Mutating a minibinder against resolvase

The target is resolvase: MKINIKPLSINDAFLGRRFKSNKYKMYEFELWYKLPDLKIPKGIKLELKINVGFSSKGSDLDNICKPFQDVISKKYKFNDNQIYRLVMNKEIVKKGSEFIYFELSEY

The starting binder is: QVLIPFEEFTRLMARAAERDQRLFDRLADQVLRQPDAGDYLPDPDAPVPPDEVRIVKPEGARGYEVVMSEAIYEALRQ

Modelled complex:
């Protein structure tokens, strides 16, 4: 599933330890309404594959993982501790063409 | 009342975040409290209270749309 969205870095997600930033709130509702409907079986081990399109070579791939996982785990009602394999890939795209592609599958 | 594409709503909200934090927070909270709005599509013609926004997906639409009062729309466009 490819989602046309600017990836959010964990460094931009919170103000201090307690408050979601405006960037996080914008990201959360944009991503929520762009995500497809999926049904995730309860109690299974999951593999999450993520391919991320950044418009900057300086963007750190691992920094986008937590904000993305927080939203999808909430929407699809699974626990992050069910993820037993995480595969992430980075590519560079032009500004305005940023994306997150993901797959959820049984591990 | 005003009906705009979700993409326009996100652009207006980003601008509001720079100048009117209270408006941004209130509207963001309303939208985030509708996490399953996509599973249930309310009537896009039903009246919206003057201080609320509502996420809808009209039949045949390419994506979500947002219904709001003219007052909220003008506040967002400032």
């Amino acid at each position: 599933m490819k989602i046309n969205i600017k990836p959010l870095s964990i460094n931009d997600a919170f103000l201090g330890r307690r408050f979601k930033s405006n960037k996080y709130k914008m990201y959360e509702f944009e991503l929520w309404y762009k995500l497809p409907d999926l049904k995730i079986p309860k109690g299974i081990k999951l593999e999450l594959k993520i391919n991320v399109g950044f418009s900057s070579k300086g963007s750190d791939l691992d920094n986008i993982c937590k904000p993305f996982q927080d939203v999808i785990s909430k929407k699809y009602k699974f626990n992050d501790n069910q993820i037993y394999r995480l595969v992430m890939n980075k590519e560079i795209v032009k500004k305005g063409s940023e994306f997150i592609y993901f797959e959820l599958s049984e591990y | 009342q005003v009906l705009i594409p979700f993409e326009e709503f996100t652009r207006l909200m980003a601008r509001a975040a720079e100048r009117d934090q209270r408006l941004f927070d209130r509207l963001a909270d309303q939208v985030l409290r509708q996490p399953d709005a996509g599973d249930y599509l309310p009537d896009p013609d039903a009246p919206v209270p003057p201080d609320e926004v509502r996420i809808v997906k009209p039949e045949g639409a390419r994506g979500y749309e947002v219904v709001m009062s003219e007052a909220i729309y003008e506040a967002l466009r400032q």

All structures and effects on binding described here are computed predictions, presumably reasonable guesses, and none has been measured.

For the F24W variant, we'd expect weaker binding than for the starting design, our first parent. F24, in the binder's second helix, packs against target residues N22, K25 and M26. With tryptophan there, the binder cannot be placed reliably, which suggests that the site has little room for a larger ring.

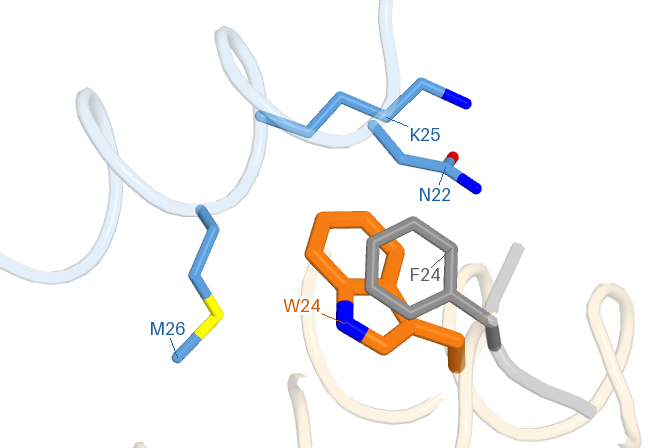
F24W beside target N22, K25 and M26, with the old side chain in gray, the new one in orange and the target's residues in blue. These views use one predicted model apiece and draw its polar contacts as dashes; a bond that most other predictions lack is treated as absent in the text.

With I55F, the binder is predicted to bind about as tightly as the parent. Isoleucine and phenylalanine at this second-strand position both rest against target Y33, so the ring seems to add little. The parent keeps I55.

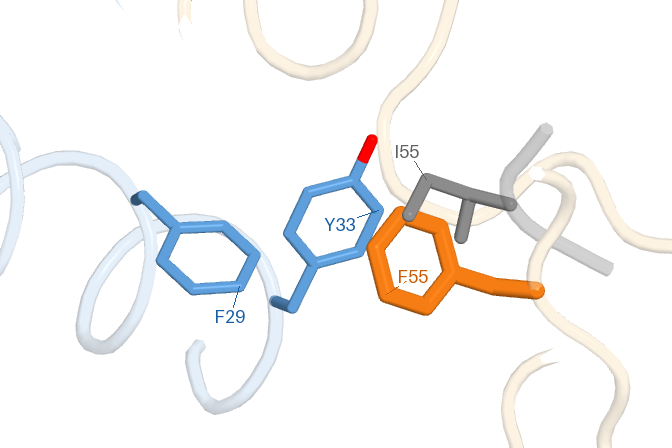
I55F with target F29 and Y33.

D20N leaves the modelled interaction essentially undisturbed. Neither residue at this loop position makes steady contact with the target, so the charge probably matters little. Binder T10 loses its packing against target F29 at no apparent cost, and the parent stands.

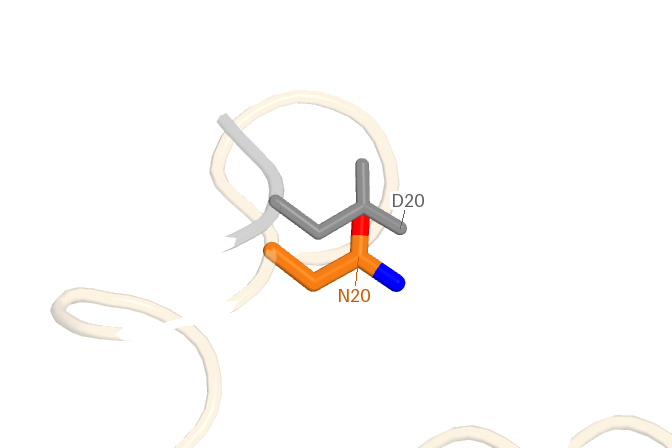
D20N, with no target residue near enough to draw.

The affinity predicted for D36N shows no real departure from the parent's. D36, in the second helix, only grazes target W32, and asparagine makes no lasting contact. There is little to lose here in this pose, and D36 stays.

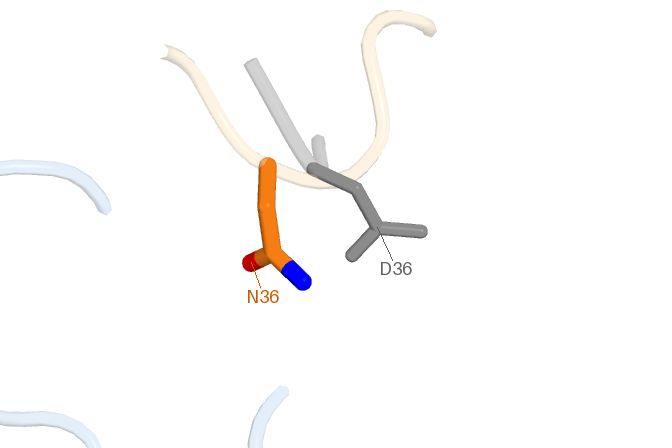
D36N, with no target residue within drawing range.

For F6W, Q21T and V31L together, the computed verdict is a loss. In the parent, F6 in the first helix packs against target F29, E30 and Y33. In the second helix, Q21 hydrogen-bonds to target N22, while V31 touches target F29 and Y33 and makes a backbone hydrogen bond to the latter. The variant has no dependable pose, and the blame cannot be assigned to any one mutation.

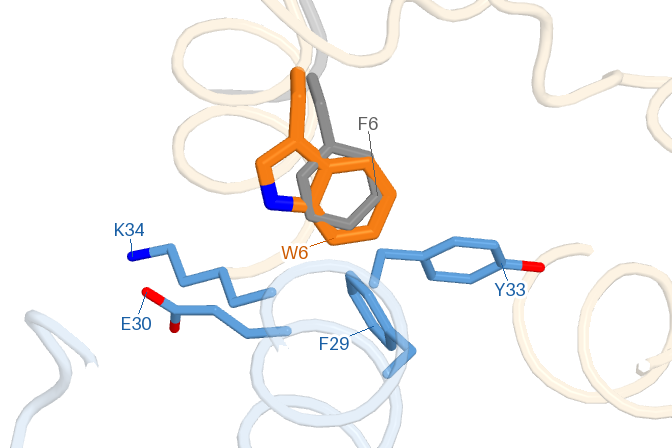
F6W with target F29, E30, Y33 and K34, the variant overlaid on the parent's pose.

If the binder is given T10Y, it is expected to bind much as before. Threonine in the first helix touches target F29, whereas tyrosine also reaches M26 and E30 and hydrogen-bonds to E30. Elsewhere, binder L32 gains target K25, but binder F6 loses E30 and V31 loses Y33. The gains and losses may cancel, and the mutation is not kept.

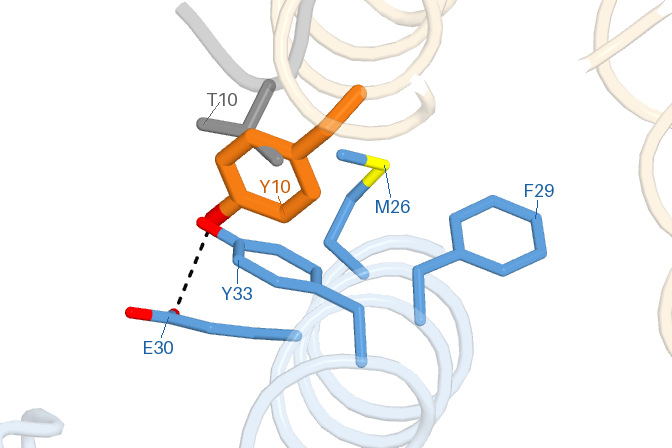
T10Y with target M26, F29, E30 and Y33.

For the variant combining E18R, P35L and E70R, we'd expect far stronger binding than the parent's. P35, in the second helix, only brushes target Y33, whereas leucine packs against target F29 and W32. A larger aliphatic side chain suits these aromatic rings, and replacing proline may also steady the helix. Positions 18 and 70, in the first and third helices, make no steady target contact before or after, although the arginines make the binder's charge more positive.

The pose also shifts. Binder E7 and T10 gain target Y33, and L32 gains target K25, while binder F6, F9 and A17 lose target E30, F29 and N22, respectively. L35 is a plausible contributor, but no variant isolates it. All three mutations pass into the new parent.

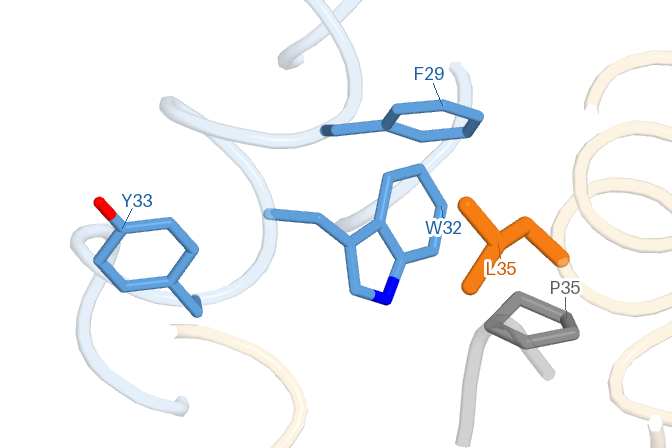
P35L with target F29, W32 and Y33.

With Q21M, the binder is predicted to bind less tightly. The glutamine amide hydrogen-bonds to target N22, whereas methionine scarcely reaches that residue. This spot apparently favors a polar partner, so Q21 stays.

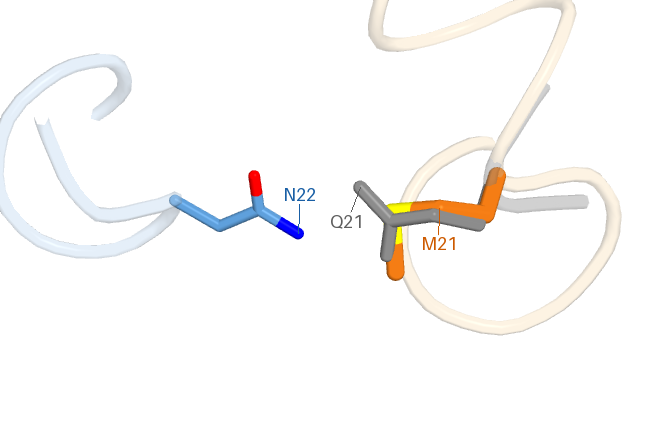
Q21M with target N22.

F6M undermines the modelled interaction. Phenylalanine packs against target F29 and Y33, but methionine keeps only Y33. Binder T10 and L35 also lose F29, and D36 stops packing against target K74, although binder Y64 gains Y33. A flexible chain seems a poor substitute for the ring in this aromatic cluster, and F6 is retained.

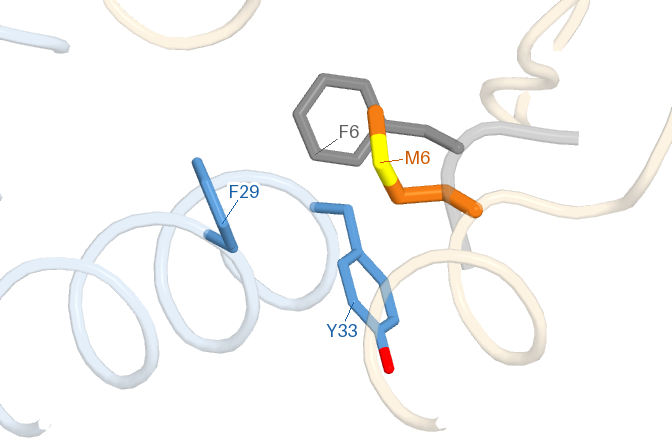
F6M with target F29 and Y33.

The affinity predicted for F24Y is a steep decline from the parent's. Tyrosine adds only a hydroxyl to the ring that packs against target N22, K25 and M26, yet no reliable pose emerges. Taken with F24W, this suggests a snug site that tolerates neither added bulk nor a polar group on the ring. F24 stays.

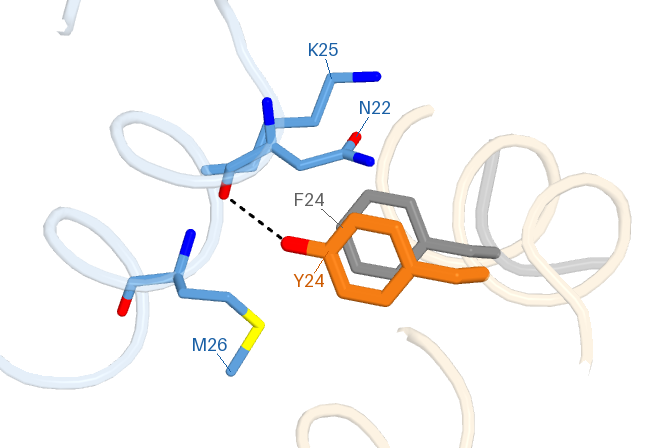
F24Y with target N22, K25 and M26.

For E7T, L32K and D36A together, the computed verdict is a large loss. In the parent, E7 lies against target Y33, and L32 against target K25, E28 and F29. D36 now forms a salt bridge with target K74, despite the nearby like charge of target E28. The variant cannot be placed with confidence. Putting a charge into hydrophobic packing and removing a salt bridge could each be costly, but their effects are not separated, and the set is dropped.

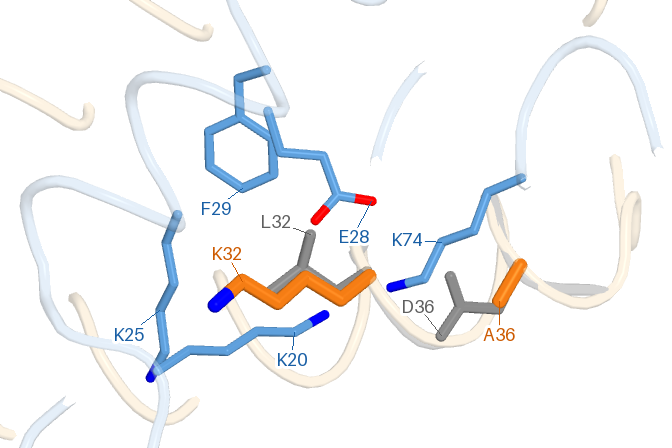
L32K and D36A with target K20, K25, E28, F29 and K74, the variant overlaid on the parent's pose.

If the binder is given M13F, Q21H and Y64L, it is expected to bind far worse. In the parent, M13 in the first helix packs against target M26, Q21 hydrogen-bonds to target N22, and the loop residue Y64 rests on target W32. These positions all change shape at once, and no trustworthy pose remains to show which matters most. None of the mutations is kept.

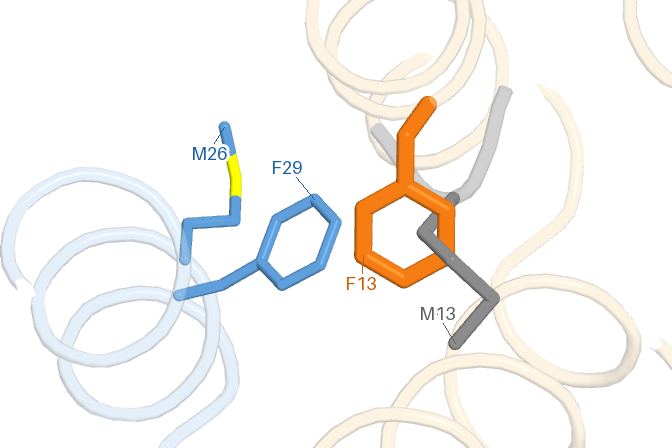
M13F with target M26 and F29.

For the variant combining T10R, L35M and D36E, we'd expect binding on par with the parent's. R10 keeps target F29, gives up Y33 and forms a salt bridge with E30, but approaches the like charge of target K34. M35 covers target F29 and W32, as leucine does. E36 keeps both the salt bridge to target K74 and the unfavorable closeness to E28, and also touches W32. Binder A17 and Y64 gain target N22 and Y33, respectively. The chemistry at 35 and 36 is largely conserved, which may explain the tolerance, and the parent stands.

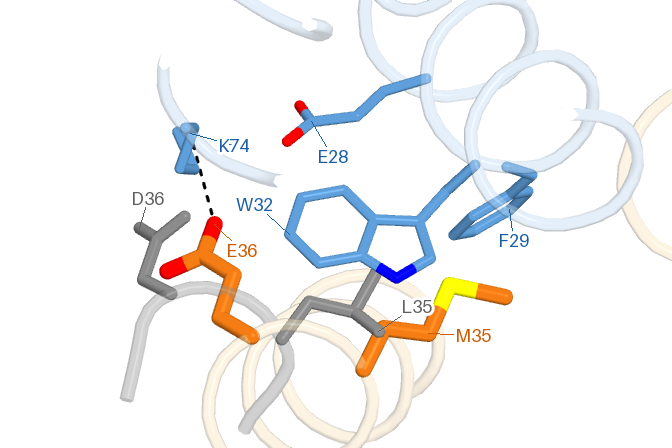
L35M and D36E with target E28, F29, W32 and K74.

With F6Y, E7W and D29V, the binder is predicted to bind far less tightly. Y6 retains packing against target F29 and Y33 and adds a hydrogen bond to the F29 backbone. However, W7 only skims Y33, where glutamate packs, and valine at second-helix position 29 forfeits the salt bridge to target K25. Binder T10 also loses Y33, and L35 loses F29. These losses may outweigh the new hydrogen bond, though no single mutation can be blamed. The set is discarded.

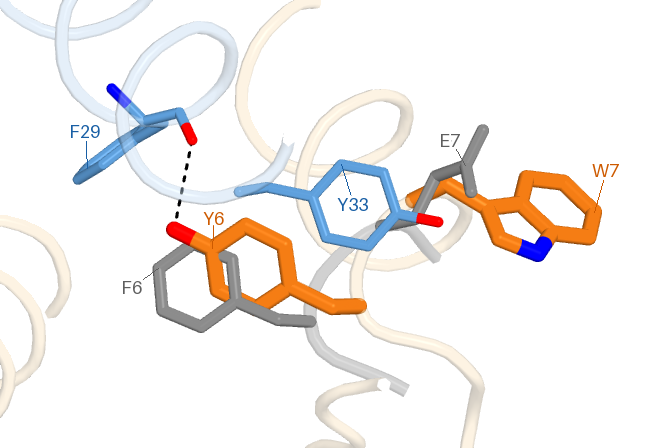
F6Y and E7W with target F29 and Y33.

L32I reinforces the modelled interaction. Leucine packs against target K25, E28 and F29, and isoleucine against only K25 and F29, so the contacts do not explain the gain. Branching nearer the backbone may simply fit better. This variant becomes the parent.

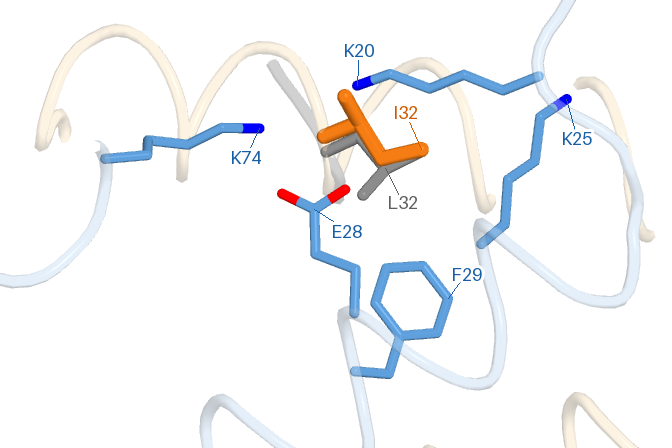
L32I with target K20, K25, E28, F29 and K74.

The affinity predicted for A28Y is an improvement over the parent's. Alanine in the second helix touches only target F29. Tyrosine packs against target K25 and F29 and hydrogen-bonds to target K20 and E28, so its ring probably fills spare room while its hydroxyl finds polar partners. The salt bridge to target K25 passes from binder D29 to D25. Binder I32 trades target K25 for E28, and T10 trades target F29 for M26. A28Y is carried forward.

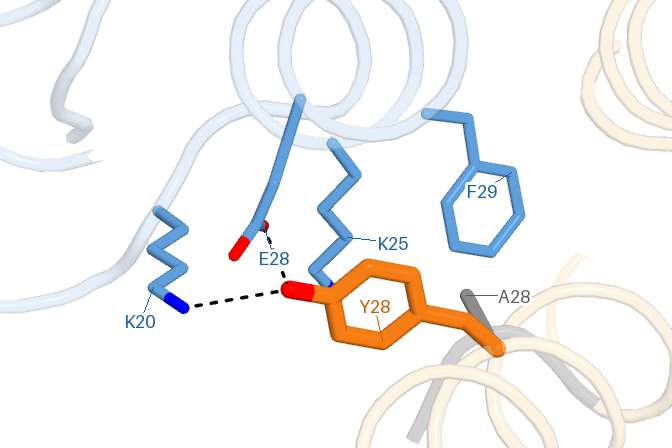
A28Y with target K20, K25, E28 and F29.

For T10I, the computed verdict is neutral. Threonine touches target M26 and Y33, and isoleucine touches M26 and F29. Binder A17 gains target N22, while Y64 loses target W32. As with tyrosine and arginine here, the contacts rearrange without clear benefit, so T10 stays.

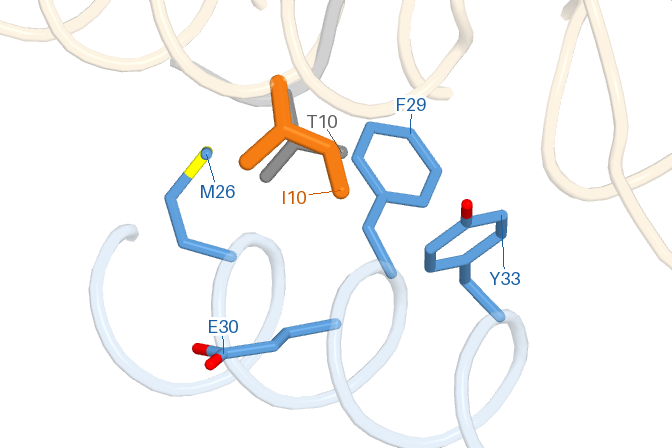
T10I with target M26, F29, E30 and Y33.

If the binder is given Y64V, it is expected to bind worse. Tyrosine reaches from its loop to target W32 and Y33, whereas valine makes no steady contact, presumably because it is too short. Binder T10 also loses target M26, and D36 comes near the like charge of target E28. Y64 is retained.

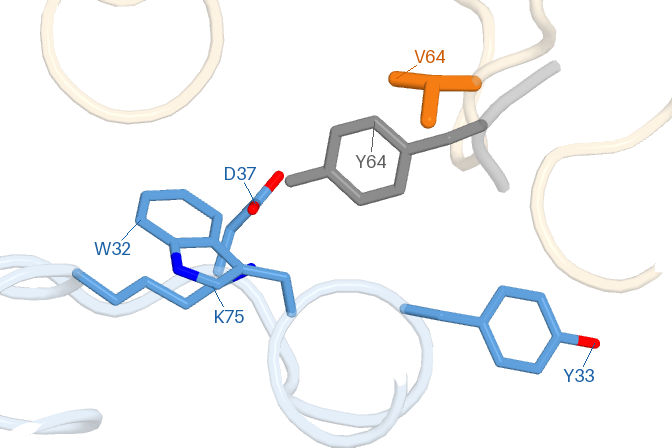
Y64V with target W32, Y33, D37 and K75.

The best design carries E18R, A28Y, L32I, P35L and E70R. It has a confidently modelled interface and is predicted to bind far better than the starting design. Its sequence is: QVLIPFEEFTRLMARAARRDQRLFDRLYDQVIRQLDAGDYLPDPDAPVPPDEVRIVKPEGARGYEVVMSRAIYEALRQ

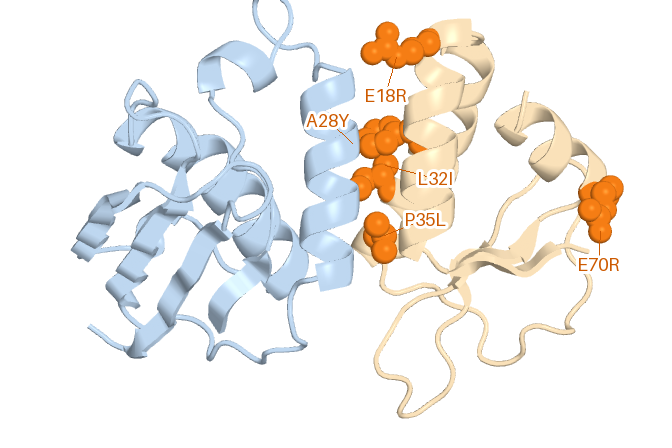
The final complex, with the target in pale blue, the binder in pale orange and the side chains that differ from the start as orange spheres.

The predictions favor a binder that covers the target's helical patch of M26, F29, W32 and Y33 with well-fitted nonpolar side chains. On the binder, this means phenylalanine at 6 and 24, a long aromatic residue at 64, isoleucine at 32 and leucine or perhaps methionine at 35, supported by M13 and V31. Tyrosine at 28 suits the border, where it can both pack and hydrogen-bond. Around this core, binder Q21 hydrogen-bonds to target N22, binder D25 and K57 pair with target K25 and D37, and binder D36 meets target K74 and K77. Position 10 accepts varied side chains, and positions 20 and 55 tolerate the changes tried in the starting design.

The predictions argue against enlarging F24, replacing the rings at 6 and 64 with non-aromatic side chains, or removing the polar group at 21. A charge at 32 and the loss of the acids at 29 or 36 in the shifted pose also call for caution, although these appear only in combination with other mutations.